# Fitting a helical minibinder to an M67 family metallopeptidase

One glutamate stands out at this site on an M67 family metallopeptidase from Paenibacillus, as the only charged residue among mostly hydrophobic side chains, glutamines and glycines.

Target sequence: MTLVYSSVQMSSTLLERLEQYVLSCLPQEGCGALLGHTERGNVHITEFIPIPNISPDPYHHFEFDGPTWVRCVIQEQALIGIFHSHPSTAPVPSREDLQQLQLFGTGMIAYLITGARDSSQSYTEAYLVNPIATLPLLLTLKPVPLRVT

Starting binder, 75 residues: NRELLEELSELVEELERRVRTRKISRREARIIRSNARPLEEEIEEFAEAGDDSDEQRRKLMRIRKMLRSLLRLVA

The predicted pose of the binder on its target:
Amino acid sequence: MTLVYSSVQMSSTLLERLEQYVLSCLPQEGCGALLGHTERGNVHITEFIPIPNISPDPYHHFEFDGPTWVRCVIQEQALIGIFHSHPSTAPVPSREDLQQLQLFGTGMIAYLITGARDSSQSYTEAYLVNPIATLPLLLTLKPVPLRVT
Amino acid sequence: NRELLEELSELVEELERRVRTRKISRREARIIRSNARPLEEEIEEFAEAGDDSDEQRRKLMRIRKMLRSLLRLVA
């Protein structure tokens, strides 16, 4: 039996900070970890941790700086998800994003993508990490409302 | 925590063996190596500390989960 979450929630101030960070990374993808908790069927994001993107092609892909990511996994009890950006495309998971998702396992619940609306605007979509098979384990991303408080 | 630390060391050795002997993409190898080295360093630090606290056990269990995920990439 798996709880189904109804929304991902974050403050407007936190969302603004996350989107400003992503903008500061342009034209490269920005990425990082999400901290938070779950409560009454909702996911609450309370902070983010920027992680350097060490992809050989950071304009189209992201890869976490290994030491920074490992430290988050080990040290951050509130680790609940990840985020990254699409500098020039909509915030919809790509095939490569879904392949990479499998690397994170079942410990992640929330996934944010900040994508381009046009050349100077961005917007963020929220997803839940959703297991759809167990042998072998297969994870997908399910769209969910992002509620800004 | 001694049994868990021994398990973790065995998982790291197995992961390193698979990366050397299996055909995987350059991207996968890079990701695995970039995660595996800092994980190994953390395991060694925990082993040297000898801490048996519940807090340390929870951290070691997070390391084990991460190693198992990496091993699934190099099945």

That glutamate, the target's Glu63, lay in a loop and formed salt bridges with Arg27 and Arg30 of the binder's second helix. The binder's second and third helices also covered a target helix bearing Pro67, Val70, Val73 and Ile74, while binder Ile31 and Leu73 met target Leu103. All structures, and the effect of every replacement, were computed rather than measured.

## 1. E55K

E55K was predicted to be harmless, and was not kept. Glu55, in the binder's third helix, had only grazed target Gln77, and lysine made no lasting contact. The position seemed too peripheral for its charge to matter.

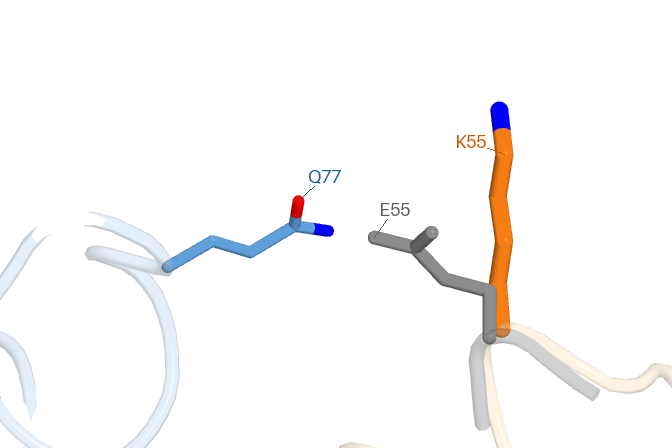
E55K near target Gln77, with the old side chain gray, the new one orange and target residues blue. Here and below, any dashes link polar atoms that lie close in one sampled model; the text counts only contacts that most of the models share.

## 2. K59E, I63M, L73W

Together, K59E, I63M and L73W were predicted to be very harmful. In the third helix, Lys59 and Ile63 had rested on target Ile74, Lys59 had hydrogen-bonded to target Gln75, and Leu73 had met target Leu103. The mutant could not be placed reliably on the target, and no single replacement could be blamed.

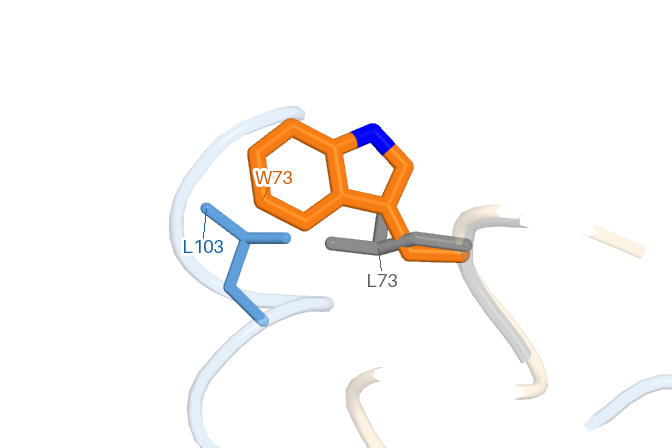
L73W beside target Leu103, with the mutant laid onto the earlier pose.

## 3. R30P, E42R

The second-helix pair R30P and E42R was predicted to be harmful. Arg30 had lain against target Pro56 and paired with Glu63, which proline merely brushed. Proline also lacks the backbone NH that a helix uses for hydrogen bonding. Arg42 kept the old glutamate's contact with target Ile74, but binder Lys59 lost its bond to target Gln75.

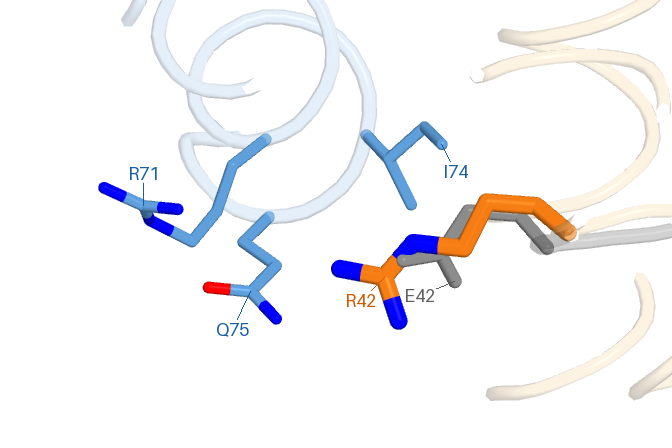
E42R among target Arg71, Ile74 and Gln75.

## 4. R30M, N35I, K65Y

Combining R30M, N35I and K65Y gave a very harmful prediction. No dependable pose emerged. Asn35 had only skimmed target Gly66, Trp69 and Val70, and Lys65 target Thr106 and Gly107. Methionine could not reproduce Arg30's salt bridge to target Glu63, a plausible but unisolated cause.

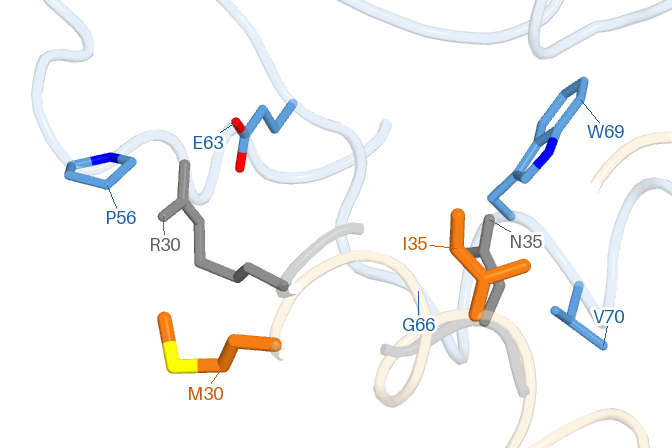
N35I and R30M, laid onto the earlier pose, with target Pro56, Glu63, Gly66, Trp69 and Val70.

## 5. R27Q, K59Y

R27Q with K59Y was predicted to do great harm. Arg27 had bonded to target Glu63 and Gln100, and Lys59 had reached across target Ile74 to Gln75. The mutant's placement was uncertain, perhaps because it gave up a positive charge at each end of the interface.

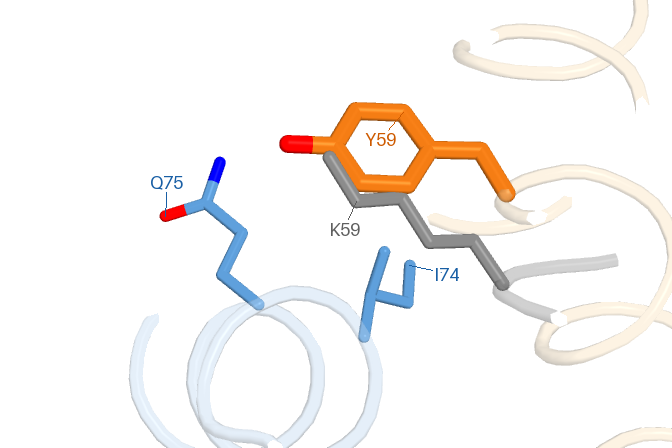
K59Y beside target Ile74 and Gln75.

## 6. E55Y, L73Y

The tyrosines of E55Y and L73Y were predicted to be harmless, and were left behind. Tyr55 had no regular partner, while Tyr73 kept leucine's contact with target Leu103 and added Gln102. Binder Ile32 and Ser69 gained target Leu103 and Gly105 respectively, but Lys59 lost its bond to target Gln75. This edge evidently had room for a ring.

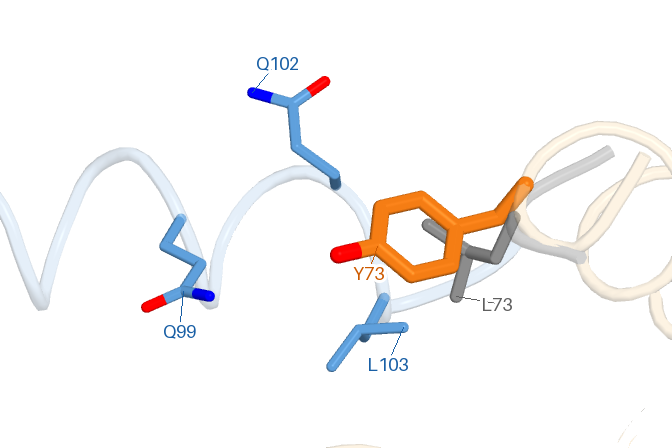
L73Y with target Gln99, Gln102 and Leu103, the old binder laid onto the new pose.

## 7. R30K

By itself, R30K was predicted to be severely harmful. Arg30's contacts with target Pro56 and Glu63 gave way to an unreliable pose, although the charge was preserved. Arginine's longer reach and flat, multiply hydrogen-bonding tip probably mattered. Why the mutant with proline here had suffered less was not clear from the contacts.

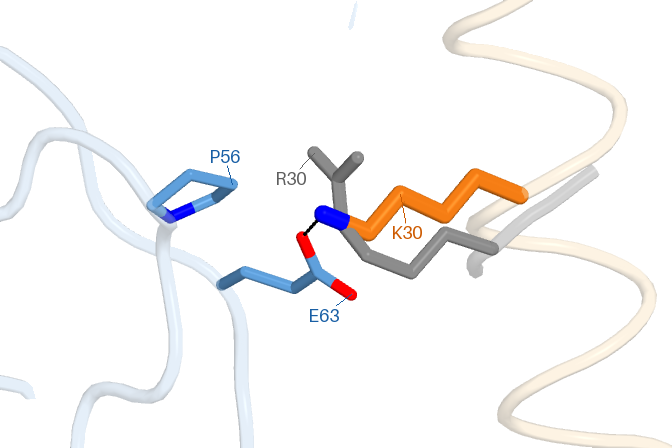
R30K with target Pro56 and Glu63.

## 8. R62K, I63L

R62K and I63L were jointly predicted to be harmless, and were not adopted. Arg62 had hydrogen-bonded to the backbone of target Val73 and Ile74, where carbonyls near a helix end can accept donors. Lysine bonded only to Val73 but also leaned on it, and Leu63 still covered target Ile74. Binder Ile31 lost target Glu63, and Lys59 its bond to target Gln75, at no evident net cost.

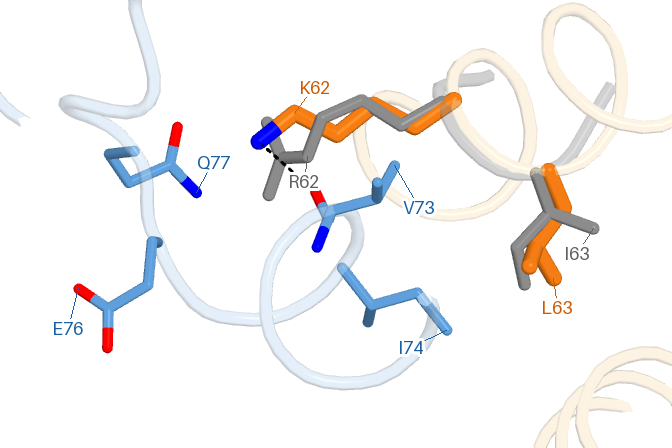
R62K and I63L with target Val73, Ile74, Glu76 and Gln77.

## 9. L39I

L39I was predicted to be helpful, and this mutant became the best design so far. Both side chains sat against target Val70 from the second helix, so the contacts did not explain the gain. Isoleucine, which branches nearer the backbone, may have fitted more snugly.

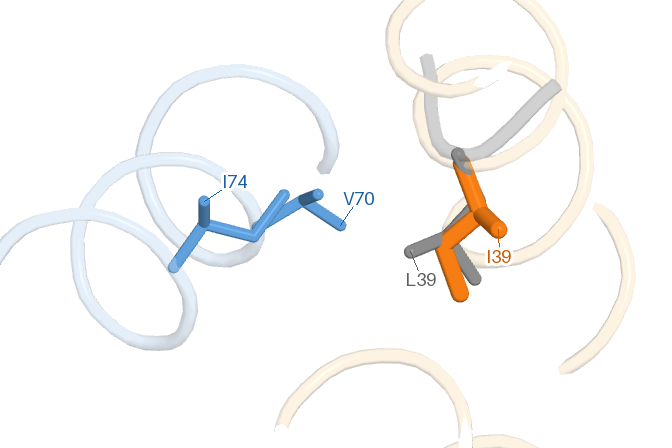
L39I beside target Val70 and Ile74.

## 10. I39F, R62Q

For I39F with R62Q, the prediction was very harmful. No credible pose was found. A ring in place of Ile39 may have crowded target Val70, or the shorter, neutral glutamine may have missed the target backbone at Val73 and Ile74 that Arg62 had held.

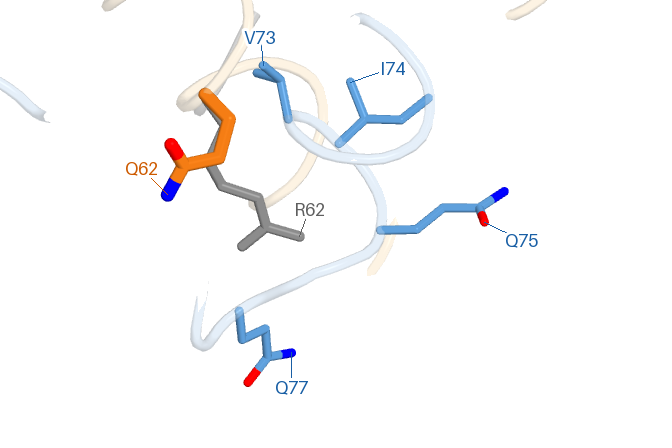
R62Q with target Val73, Ile74, Gln75 and Gln77.

## 11. E7R, I32M

E7R together with I32M was predicted to be helpful, and both were carried forward. Position 7, in the first helix, had no consistent target contact before or after. In the second helix, flexible Met32 just reached target Leu103, which Ile32 had not steadily touched. So light a contact could not settle which replacement mattered.

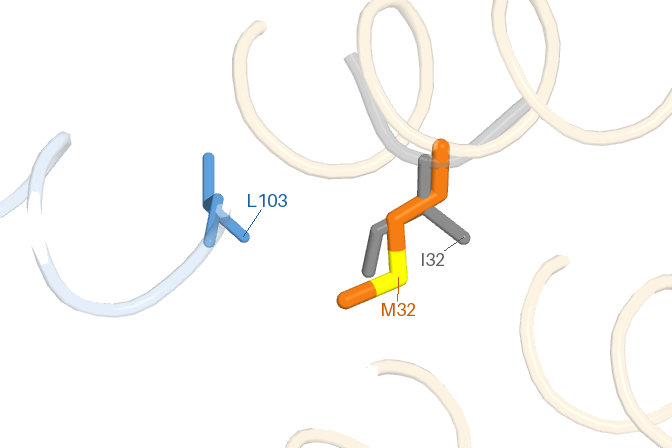
I32M near target Leu103.

## 12. L11M, N35F, I39L

The mutant carrying L11M, N35F and I39L was predicted to be helpful, and became the best design so far. Asn35 had by now settled against target Val70, and Phe35 spread across Gly66, Trp69 and Val70. Glycine leaves room on a helix surface that a ring can fill, making this a likely, though unisolated, source of the gain. Met11 stayed clear of the target, and the restored Leu39 still met Val70.

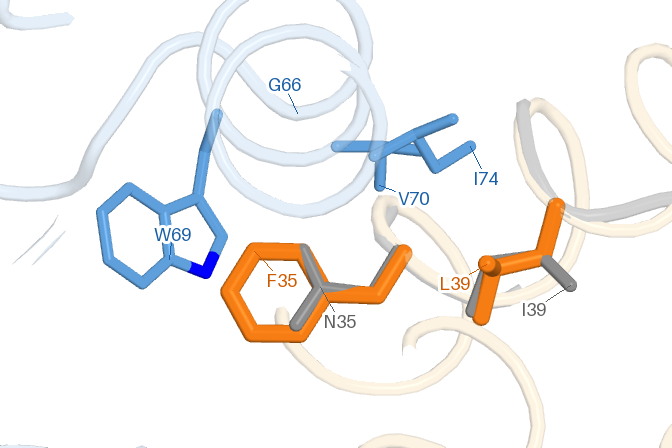
N35F and I39L with target Gly66, Trp69, Val70 and Ile74.

## 13. E42R, L70K

Strong harm was predicted for E42R with L70K. Arg42 still touched target Ile74. In the third helix, Leu70 had grazed target Leu103, and lysine hydrogen-bonded to that residue's backbone. Binder Glu28 also gained Leu103, but Phe35 left target Gly66 and Lys59 stopped leaning on target Gln75. Lys70 may have disturbed the binder's core, or Arg42 may have been repelled by target Arg71.

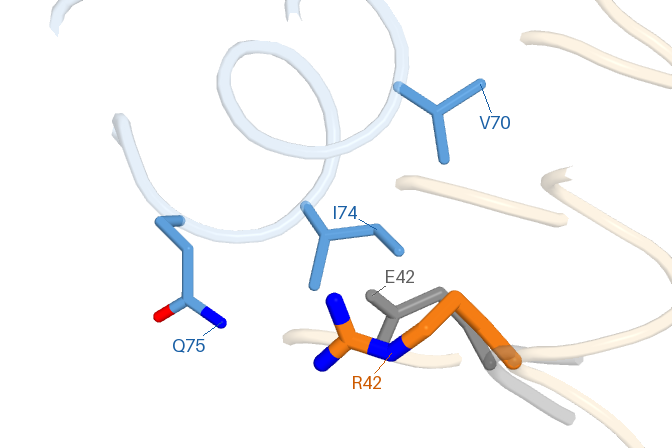
E42R with target Val70, Ile74 and Gln75.

## 14. I63W, S69K

I63W and S69K, both in the third helix, were predicted to be highly harmful. Ile63 had fitted against target Ile74, and Ser69 had brushed target Gly105 and Thr106. Either larger side chain could have obstructed the approach, but the pose was too uncertain to tell.

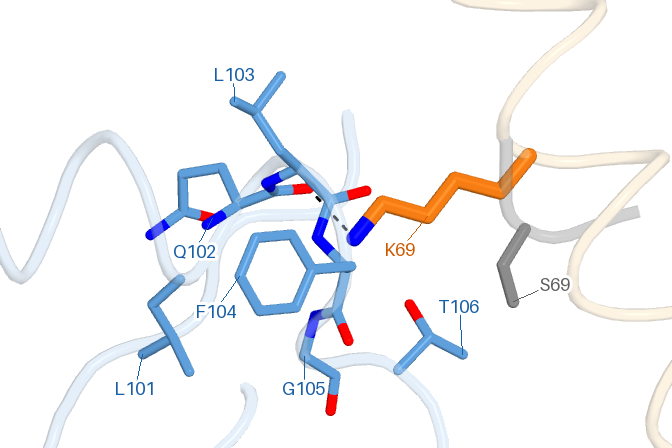
S69K beside the target stretch from Leu101 to Thr106.

## 15. L15Q

The single replacement L15Q was predicted to be very harmful. Leu15, in the first helix, had made no regular target contact, whereas Gln15 touched target Leu103 and bonded to its backbone in a shifted pose. Binder Leu4, Glu14 and Glu28 found new partners, but Phe35 lost target Gly66, and Lys59 lost target Ile74 and its bond to Gln75. Leu15 had probably helped hold the binder's helices together.

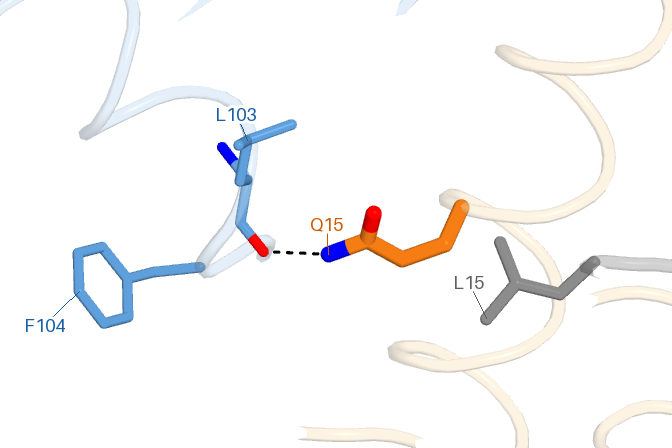
L15Q with target Leu103 and Phe104, the old binder laid onto the new pose.

## 16. L8A

Shortening a first-helix side chain by L8A was predicted to be harmful. Leu8 had stayed off the target, but the pose moved, bringing Ala8 and Arg7 onto target Ile74 and Glu3 to target Gln77. Binder Lys59 lost both Ile74 and Gln75. A cavity in the binder's core may have caused the rearrangement.

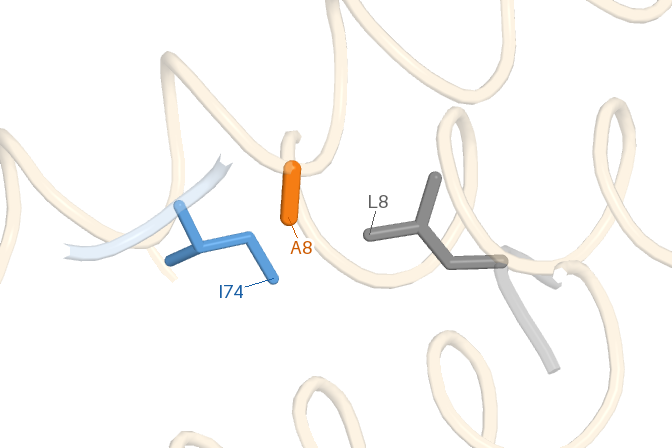
L8A near target Ile74, the old binder laid onto the new pose.

## 17. R27N, L39W

R27N plus L39W was predicted to be very harmful. The mutant had no trustworthy pose. Asparagine was uncharged and probably too short for Arg27's bonds to target Glu63 and Gln100, while tryptophan may have overfilled Leu39's place against target Val70.

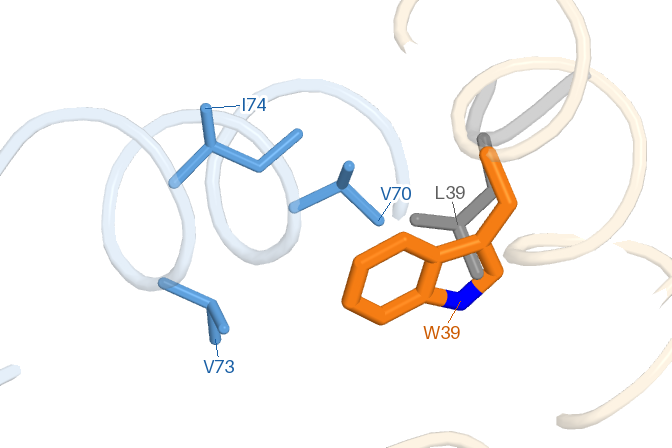
L39W with target Val70, Val73 and Ile74.

## 18. E14V, R18I, P38A

As a set, E14V, R18I and P38A were predicted to be harmful. In a shifted pose, first-helix Val14 and Ile18 reached target Gly105 and Leu103 respectively, and Ala38 added target Gly66 to proline's contacts with Pro67 and Val70. Binder Leu4 and Leu8 displaced Phe46 and Lys59 from target Ile74, and the Lys59 bond to target Gln75 vanished. The new hydrophobic surface may have encouraged a poorer orientation.

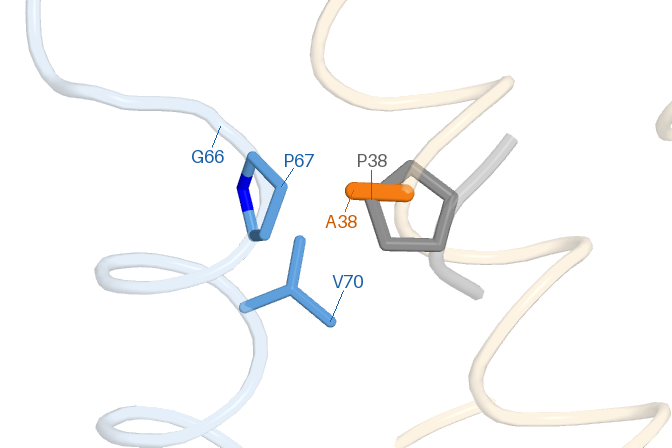
P38A with target Gly66, Pro67 and Val70.

## What this target wants from a binder

The best design overall was mutant 12, which differed from the start by E7R, L11M, I32M and N35F. It was predicted to be far better than the start, with a confidently modelled interface.

Final binder: NRELLERLSEMVEELERRVRTRKISRREARIMRSFARPLEEEIEEFAEAGDDSDEQRRKLMRIRKMLRSLLRLVA

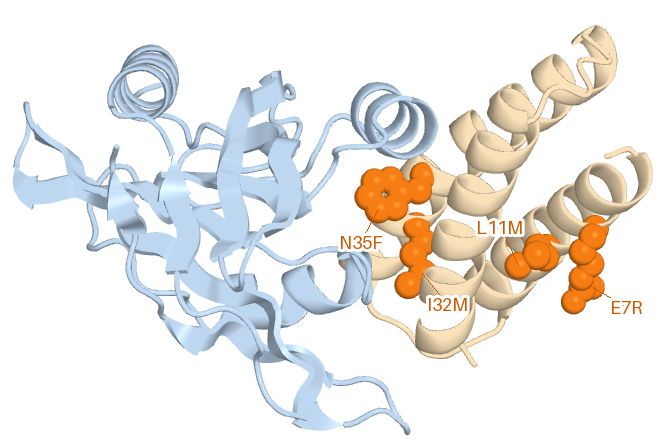
The whole final complex, with the target pale blue, the binder pale orange and the side chains that differ from the start as orange spheres.

The predictions favored arginines at binder positions 27 and 30, facing target Glu63. The evidence was most direct at 30, where even lysine was harmful.

Along the target helix, they favored Phe35 over Gly66, Trp69 and Val70, with leucine or isoleucine at binder positions 39 and 63 against Val70 and Ile74. Binder Pro38, Glu42, Phe46 and Met66 completed that surface. Near the helix end, they favored Lys59 and a long, positive hydrogen-bond donor at binder position 62, although the bond from Lys59 to target Gln75 was sometimes dispensable. Binder Ile31, Met32 and Leu73 covered target Leu103, and tyrosine was tolerated at 73.

The predictions argued against shrinking Leu8 or making Leu15 polar, both of which apparently supported the binder from within. Less certainly, since other replacements came with them, they disfavored aromatic rings at 39 and 63 and arginine at 42. Mutants that drew the first helix onto the target gained contacts, yet all were predicted to bind less well.